# Nanobody substitutions against a DUF721 domain-containing protein

The site on this DUF721 domain-containing protein from Bacteroidota posed a problem of mixed chemistry. Its largely helical surface set leucine, isoleucine and valine beside serines and charged residues, so a binder had to cover nonpolar patches without stranding polar groups.

Target sequence: MNEFSRTNEKKISQVFHELLRAYGISRQYDEYRLKSEWENVVGKSIAEQTLSLVIEKEVLFVKLKSPSLRQELAYAKTRLMNALNKSVGKELIREIVFN

Starting nanobody (VHH): EVQLVESGGGLVQAGDSLRLSCTASGRTLSDYVVAWFRQAPGKEREFVSVIYRSDGSTDYADSVRGRFSISADSAKNTVYLQMNSLKPEDTAVYYCAVSQFQFFSPPSLGRYADHWGQGTQVTVSS

Predicted starting complex, target first:
């Protein structure tokens, strides 16, 4: 294997890995923004009853302290999703699941 | 932090009218759902009226529908409850409540509102 061929393979692999790292950082930042906008969209009372927010593959998983609050938010799921995406300026999530 | 002050309560006779005001400081009410609740002595707090500031829609408890009217004045950061044809049964402390969550039903507003005022007394004599 000549020196030129090995150097090119390392450069391509390094660029590919840097692109994957940059994509992961951008996704983490978008998820942080959505989580930080949660209280601004739902208000203090709902935020204080929110046990967890997790985003996986464009699905927001919300765990709430109160079963009755969970039912109320489930009824408004589509409007809540649209409000959250609007607050972050892009369609970051396509579904909300209440645990 | 938002603070709510109710005013306009008092002692009136049956058939009279009153207008209650809920004025906010700290934040504008234009982004809130604003509701009125009331609590008579020995009874649980009950829903009276709501205005959804996002689209201007309103709703009323059946006991007050047709007699009460809710409205907003954004310039004064105030929501009003016009109460006409008052009855002794309307005697209560009236509270305004706000929620930043735009999509609560009235029962959920009573449970999960973000802020409550201190209340204003309305007394309707026979």
């Amino acid at each position: 294997m000549n020196e030129f061929s090995r150097t090119n393979e390392k450069k391509i692999s390094q660029v590919f890995h840097e692109l994957l790292r940059a994509y992961g950082i951008s996704r983490q930042y978008d998820e942080y923004r959505l989580k930080s906008e949660w209280e601004n969209v739902v208000g203090k009372s709902i935020a204080e009853q929110t046990l967890s927010l997790v985003i996986e593959k464009e699905v927001l998983f919300v765990k709430l302290k109160s079963p009755s609050l969970r039912q109320e938010l489930a009824y408004a799921k589509t409007r809540l999703m649209n409000a959250l995406n609007k607050s972050v300026g892009k369609e970051l999530i396509r579904e909300i699941v209440f645990n | 932090e938002v603070q709510l002050v109710e005013s306009g309560g008092g002692l009136v006779q049956a058939g009279d009218s009153l207008r209650l005001s809920c004025t906010a400081s700290g934040r504008t009410l234009s982004d809130y759902v604003v509701a009125w609740f009331r609590q008579a002595p020995g009874k649980e707090r009950e829903f009276v009226s709501v205005i959804y500031r996002s689209d201007g829609s309103t709703d009323y408890a059946d006991s007050v529908r047709g007699r009460f009217s809710i409205s907003a004045d954004s310039a004064k950061n105030t929501v009003y409850l016009q109460m006409n044809s008052l009855k002794p049964e309307d005697t209560a402390v009236y509270y305004c409540a706000v929620s930043q969550f735009q999509f609560f039903s009235p029962p959920s507003l009573g449970r999960y509102a973000d802020h409550w005022g201190q209340g204003t007394q309305v007394t309707v004599s026979s």

Residues are numbered sequentially along each chain, not by an antibody scheme. All structures and binding effects here came from computation rather than experiment.

The starting nanobody engaged the target through CDR3. A script chose each substitution and applied it to the baseline, meaning the best design up to that point.

## Q100L

Q100L improved predicted binding. The binder's Gln100 had hydrogen-bonded to the backbone of target Asn40 and rested against Gly43. Leucine gave up that bond but lay against both residues, while binder Ser105 lost its side-chain bond to target Glu72. A compact nonpolar group may suit this helix end better than an amide, which is costly to strip of water. This design became the baseline.

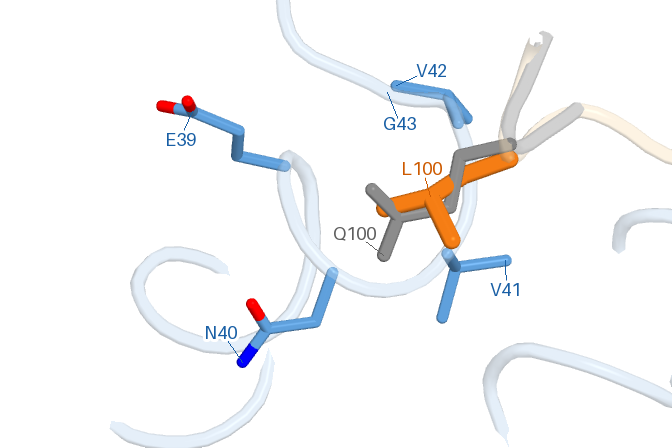
Q100L beside target Asn40 and Gly43, with the old side chain gray, the new one orange and target residues blue. Throughout, dashed lines are the polar contacts of just the one model drawn; a bond that most other predictions lack is treated as absent in the text.

## Y112A

Y112A brought a large predicted loss. The binder's Tyr112 had covered target Leu69 and hydrogen-bonded to Ser66 and Ser68, with its backbone bonded to Ser45. The alanine design could not be placed reliably on the target, probably because a methyl group replaces neither the ring nor its hydroxyl.

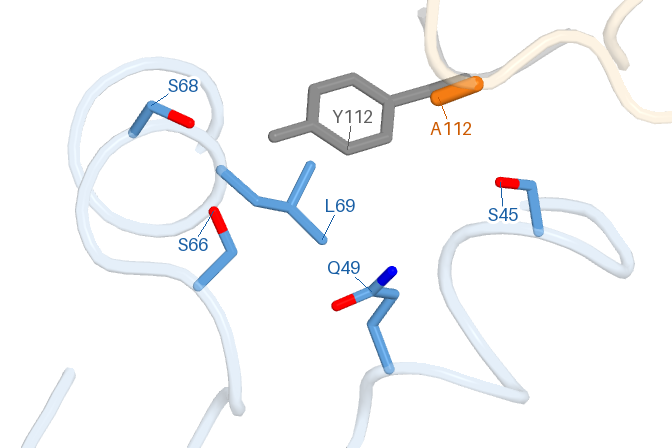
Y112A laid onto the earlier design's pose, near target Ser45, Ser66, Ser68 and Leu69.

## Y112N

With Y112N, predicted binding was sharply reduced, and no dependable complex emerged. Asparagine can form hydrogen bonds, but it is likely too short to reach the target's Ser66 and Ser68 as tyrosine did, and too polar to cover Leu69.

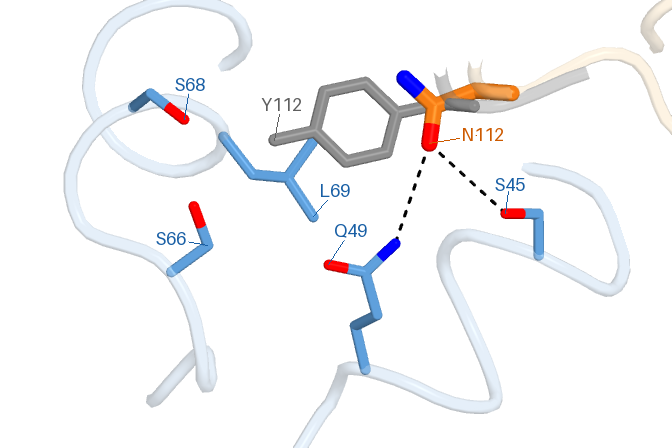
Y112N near target Ser45, Ser66, Ser68 and Leu69.

## F104Y

F104Y reduced predicted binding. The binder's Phe104 had lain against target Ile46, Leu69 and Glu72. Tyrosine kept Ile46 and Glu72 but left Leu69, and binder Ser105 regained its bond to Glu72. The added hydroxyl found no partner on the target and may have been unwelcome in these partly nonpolar surroundings.

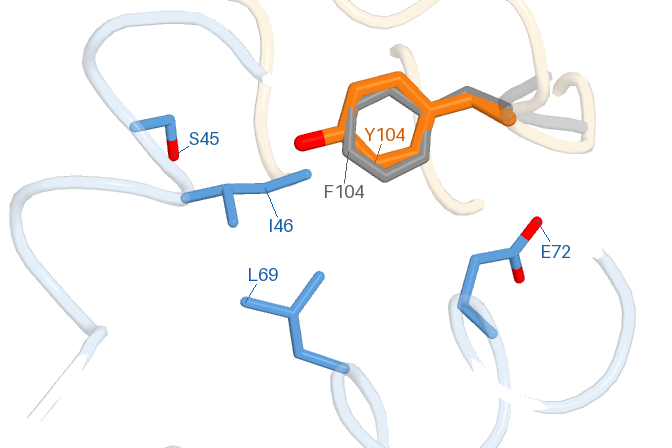
F104Y among target Ile46, Leu69 and Glu72.

## L100E

A large predicted loss followed L100E. Glutamate touched target Gly43 but, unlike leucine, not Asn40. Binder Tyr112 also lost its backbone bond to Ser45, and binder Asp114 lost its Gly43 contact and its bond to the Lys44 backbone. A negative charge near a helix's carbonyl-rich end and target Glu39 may have unsettled the loop.

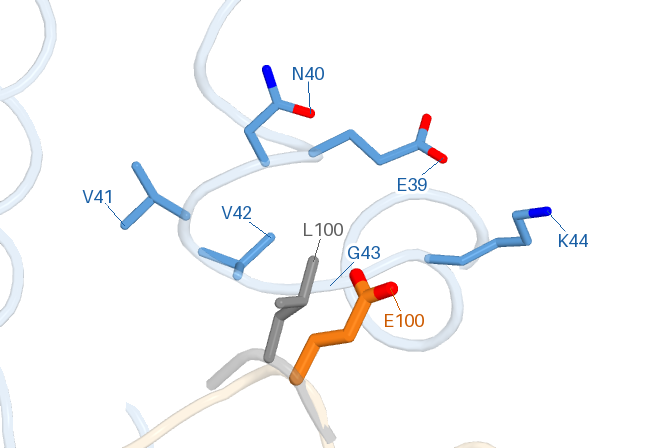
L100E beside target Glu39, Asn40, Gly43 and Lys44.

## L100Y

L100Y also greatly reduced predicted binding. Tyrosine kept only the contact with target Gly43, and binder Asp114 no longer leaned on Lys44, although the bond from binder Ser105 to Glu72 returned. The rigid ring plausibly fitted this spot less well than leucine's branched chain.

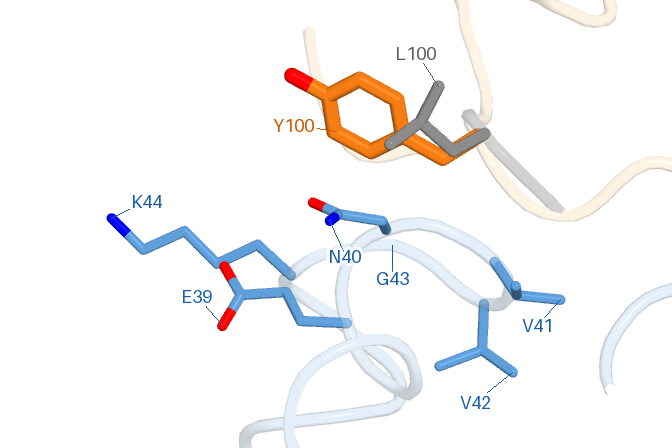
L100Y beside target Asn40, Gly43 and Lys44.

## R27H

R27H left predicted binding essentially unchanged. Arg27, in the binder's CDR1, had only grazed target Asn40, and histidine made no lasting contact, suggesting that the position contributed little. The baseline kept arginine.

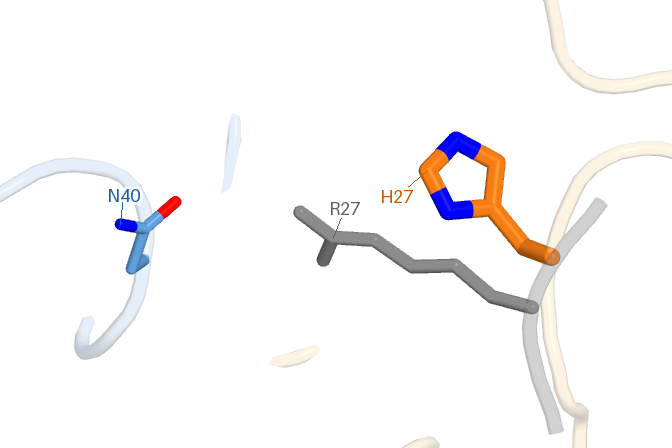
R27H near target Asn40.

## L100N

Predicted binding was reduced by L100N. Asparagine stayed against target Gly43 and exchanged leucine's packing with Asn40 for a bond to its backbone, much like the original glutamine. Binder Ser105 bonded to Glu72 again. Both amides fared worse than leucine, so the backbone bond apparently did not repay the loss of nonpolar surface.

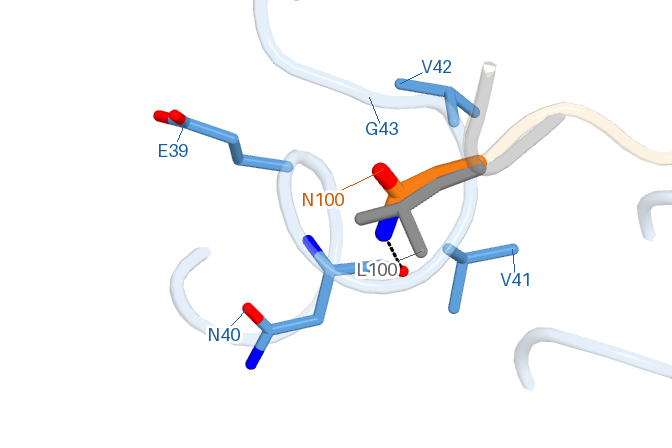
L100N beside target Asn40 and Gly43.

## F101L

F101L produced a large predicted loss. The binder's Phe101 had nestled among target Val42, Ile46 and Leu73, a hydrophobic patch between helices. With leucine, the binding mode was uncertain. Nonpolar character alone seemed insufficient, and the patch may need the size and flat shape of a phenyl ring.

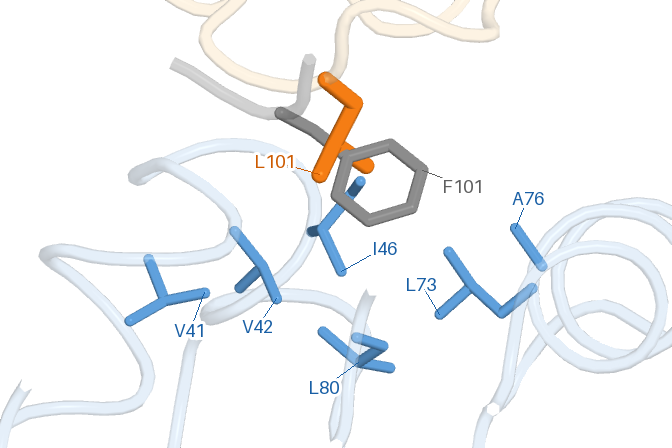
F101L among target Val42, Ile46, Leu73 and Leu80.

## S108G

S108G gave a predicted gain. The binder's Ser108 had touched and hydrogen-bonded to target Glu72, which glycine merely brushed. New contacts appeared elsewhere: binder Ser105 bonded to Glu72, Arg111 bonded to target Ser68, and Tyr112 met target Gln49. Glycine's smallness and backbone freedom may have let CDR3 settle more favorably. The baseline now carried Q100L+S108G.

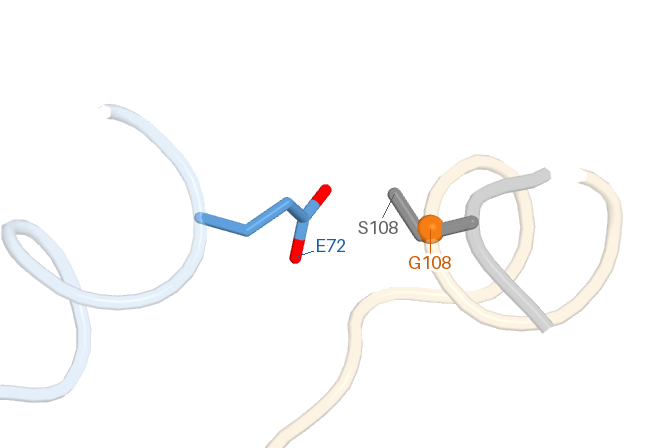
S108G beside target Glu72.

## D114E

D114E reduced predicted binding. The binder's Asp114 had sat against target Gly43 and Lys44, bonding to the backbone of Lys44 and Ser45 at the start of a helix. Glutamate touched Gly43 and Ser45 but bonded only to Lys44. Binder Gly108 gained a backbone bond to Glu72, whereas Leu100, Arg111 and Tyr112 lost contact with target Asn40, Ser68 and Gln49, respectively. The extra methylene probably put the carboxylate out of register with the helix's backbone NH groups.

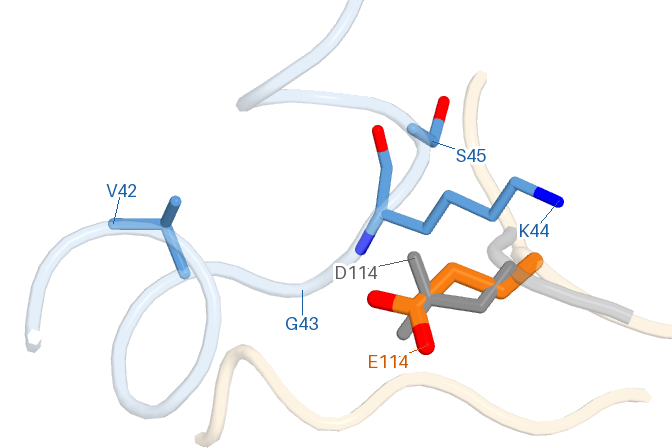
D114E beside target Gly43, Lys44 and Ser45.

## F104N

Predicted binding fell steeply with F104N. Asparagine abandoned phenylalanine's contacts with target Ile46 and Leu69, instead touching Tyr75 and bonding to Glu72 through its own backbone. Binder Phe103 moved from target Ala76 and Arg79 to Ile46 and Glu72, Phe101 picked up Ala76, and Ser105 lost its backbone bond to Glu72. A small polar residue here apparently let the loop slip into a poorer arrangement.

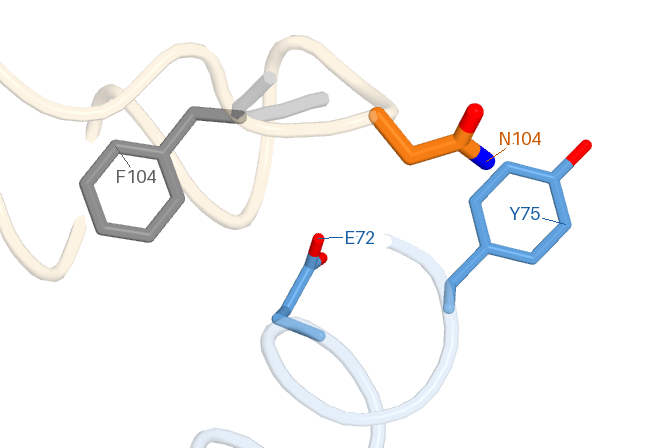
F104N near target Glu72 and Tyr75, with the old binder laid onto the new pose.

## L100H

L100H led to a large predicted loss. Histidine retained target Gly43 but not Asn40, and binder Asp114 lost its packing against Lys44. This echoed tyrosine, suggesting that rings with polar groups sit poorly here.

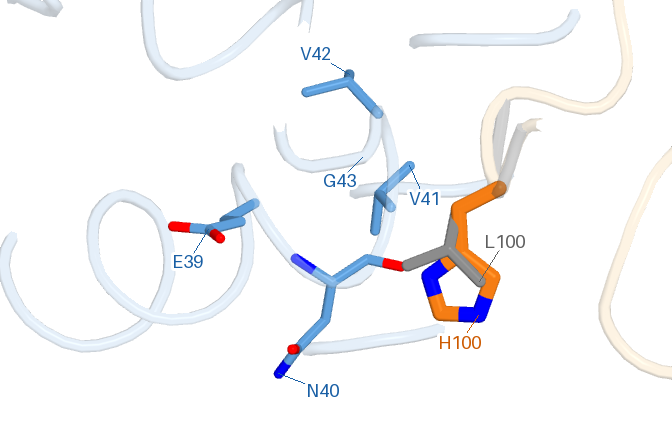
L100H beside target Asn40 and Gly43.

## D114N

After D114N, predicted binding was greatly reduced, and the nanobody had no well-defined position on the target. Asparagine matches aspartate in size but is neutral, with a donor replacing an acceptor oxygen. The backbone of target Lys44 and Ser45 therefore seemed to need a carboxylate as well as the right reach.

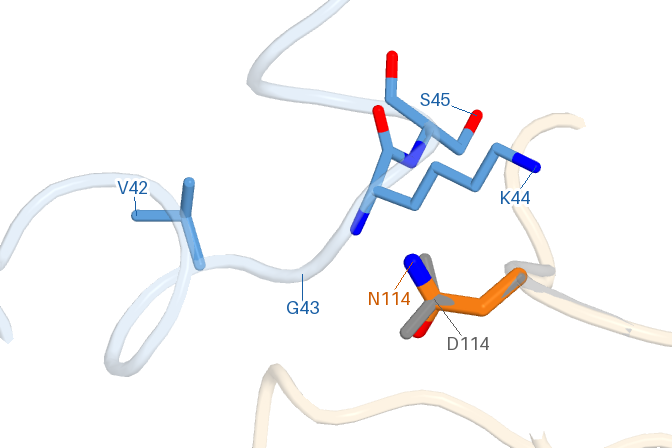
D114N laid onto the earlier design's pose, beside target Gly43, Lys44 and Ser45.

## Y112R

Y112R caused a large predicted loss. In this baseline, binder Tyr112 lay against target Gln49 and Leu69 and bonded to Ser45, Ser66, Ser68 and the Leu69 backbone. Arginine yielded no trustworthy complex. It has length and hydrogen-bond donors, but a flexible, charged chain presumably could not replace a rigid ring tipped with a hydroxyl.

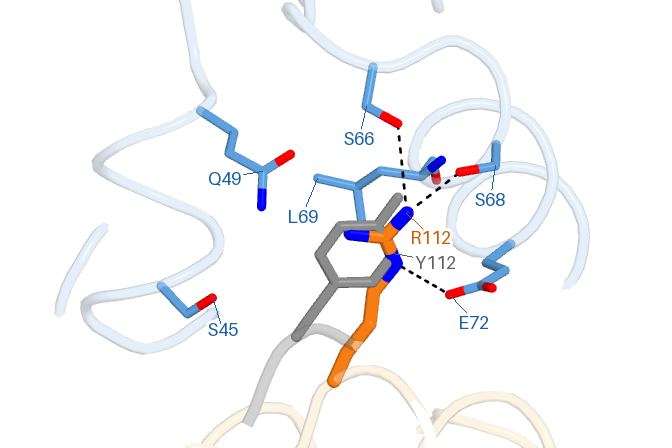
Y112R near target Gln49, Ser66, Ser68 and Leu69.

## F101Y

F101Y strongly reduced predicted binding. Binder Phe101 by now contacted target Leu80 as well as Val42, Ile46 and Leu73, and with tyrosine the complex could not be modelled with confidence. The hydroxyl likely had neither room nor a partner among these hydrocarbon side chains.

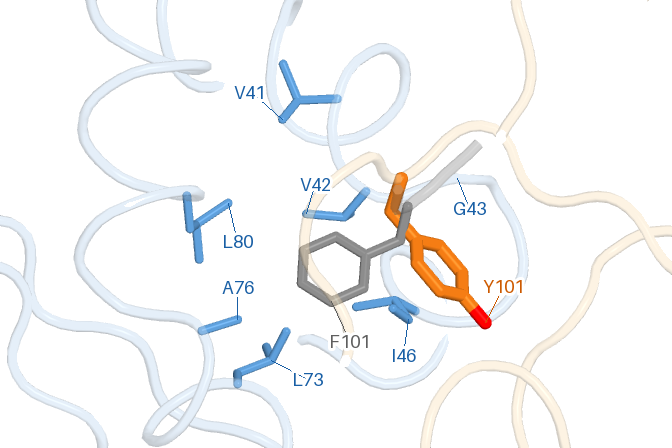
F101Y among target Val42, Ile46, Leu73 and Leu80.

## F104I

Predicted binding was improved by F104I. Where phenylalanine had met target Ile46, Leu69 and Glu72, isoleucine only skimmed Glu72. Binder Tyr112 gained contact with Ile46 but lost its bond to Ser66, and binder Arg111 lost its bond to Ser68. These contacts do not readily explain the gain. Since tyrosine and asparagine both did worse, a nonpolar residue may help shape the loop without needing much target contact. The substitution was kept.

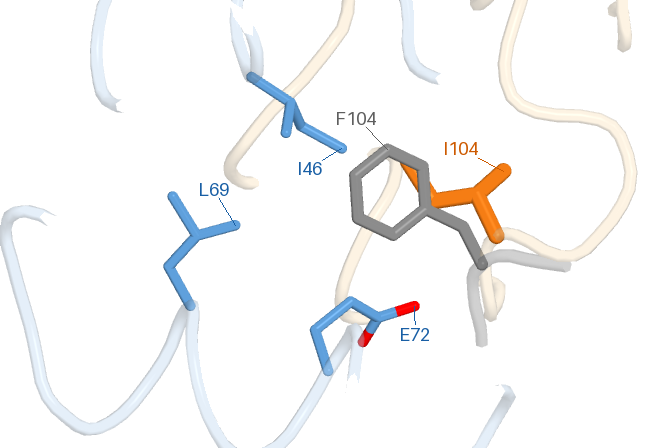
F104I near target Ile46, Leu69 and Glu72.

## The final design

The best design combined Q100L+F104I+S108G. Its predicted binding was greatly improved over the start, and its interface was modelled with confidence.

Final sequence: EVQLVESGGGLVQAGDSLRLSCTASGRTLSDYVVAWFRQAPGKEREFVSVIYRSDGSTDYADSVRGRFSISADSAKNTVYLQMNSLKPEDTAVYYCAVSLFQFISPPGLGRYADHWGQGTQVTVSS

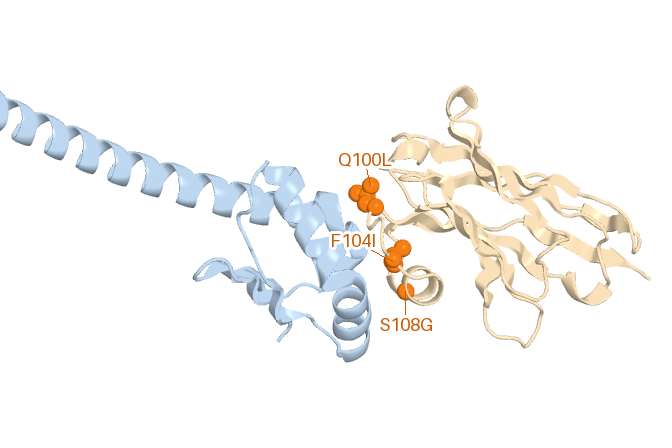
The whole final complex, with the target pale blue, the binder pale orange and side chains that differ from the start as orange spheres.

## What this target wants from a binder

The predictions favored three CDR3 anchors: Phe101 in the target's Val42, Ile46 and Leu73 patch, Tyr112 lying across Leu69 and bonding near Ser68, and Asp114 meeting the backbone of Lys44 and Ser45. Every replacement tried at these positions brought a predicted loss, even the conservative ones. Binder Phe103, against target Arg79, Leu80 and Ala83, and Ser105, bonded to Glu72, also formed part of the final interface but were never varied.

Around the anchors, the predictions favored aliphatic side chains at binder positions 100 (leucine, against target Gly43) and 104 (isoleucine), and glycine at 108. They disfavored an acid, an amide or a polar ring at 100, a hydroxyl or amide at 104, and a smaller or more polar residue at 101. Extra hydrogen bonds were no guide on their own, since each retained substitution removed a bond somewhere and still improved predicted binding.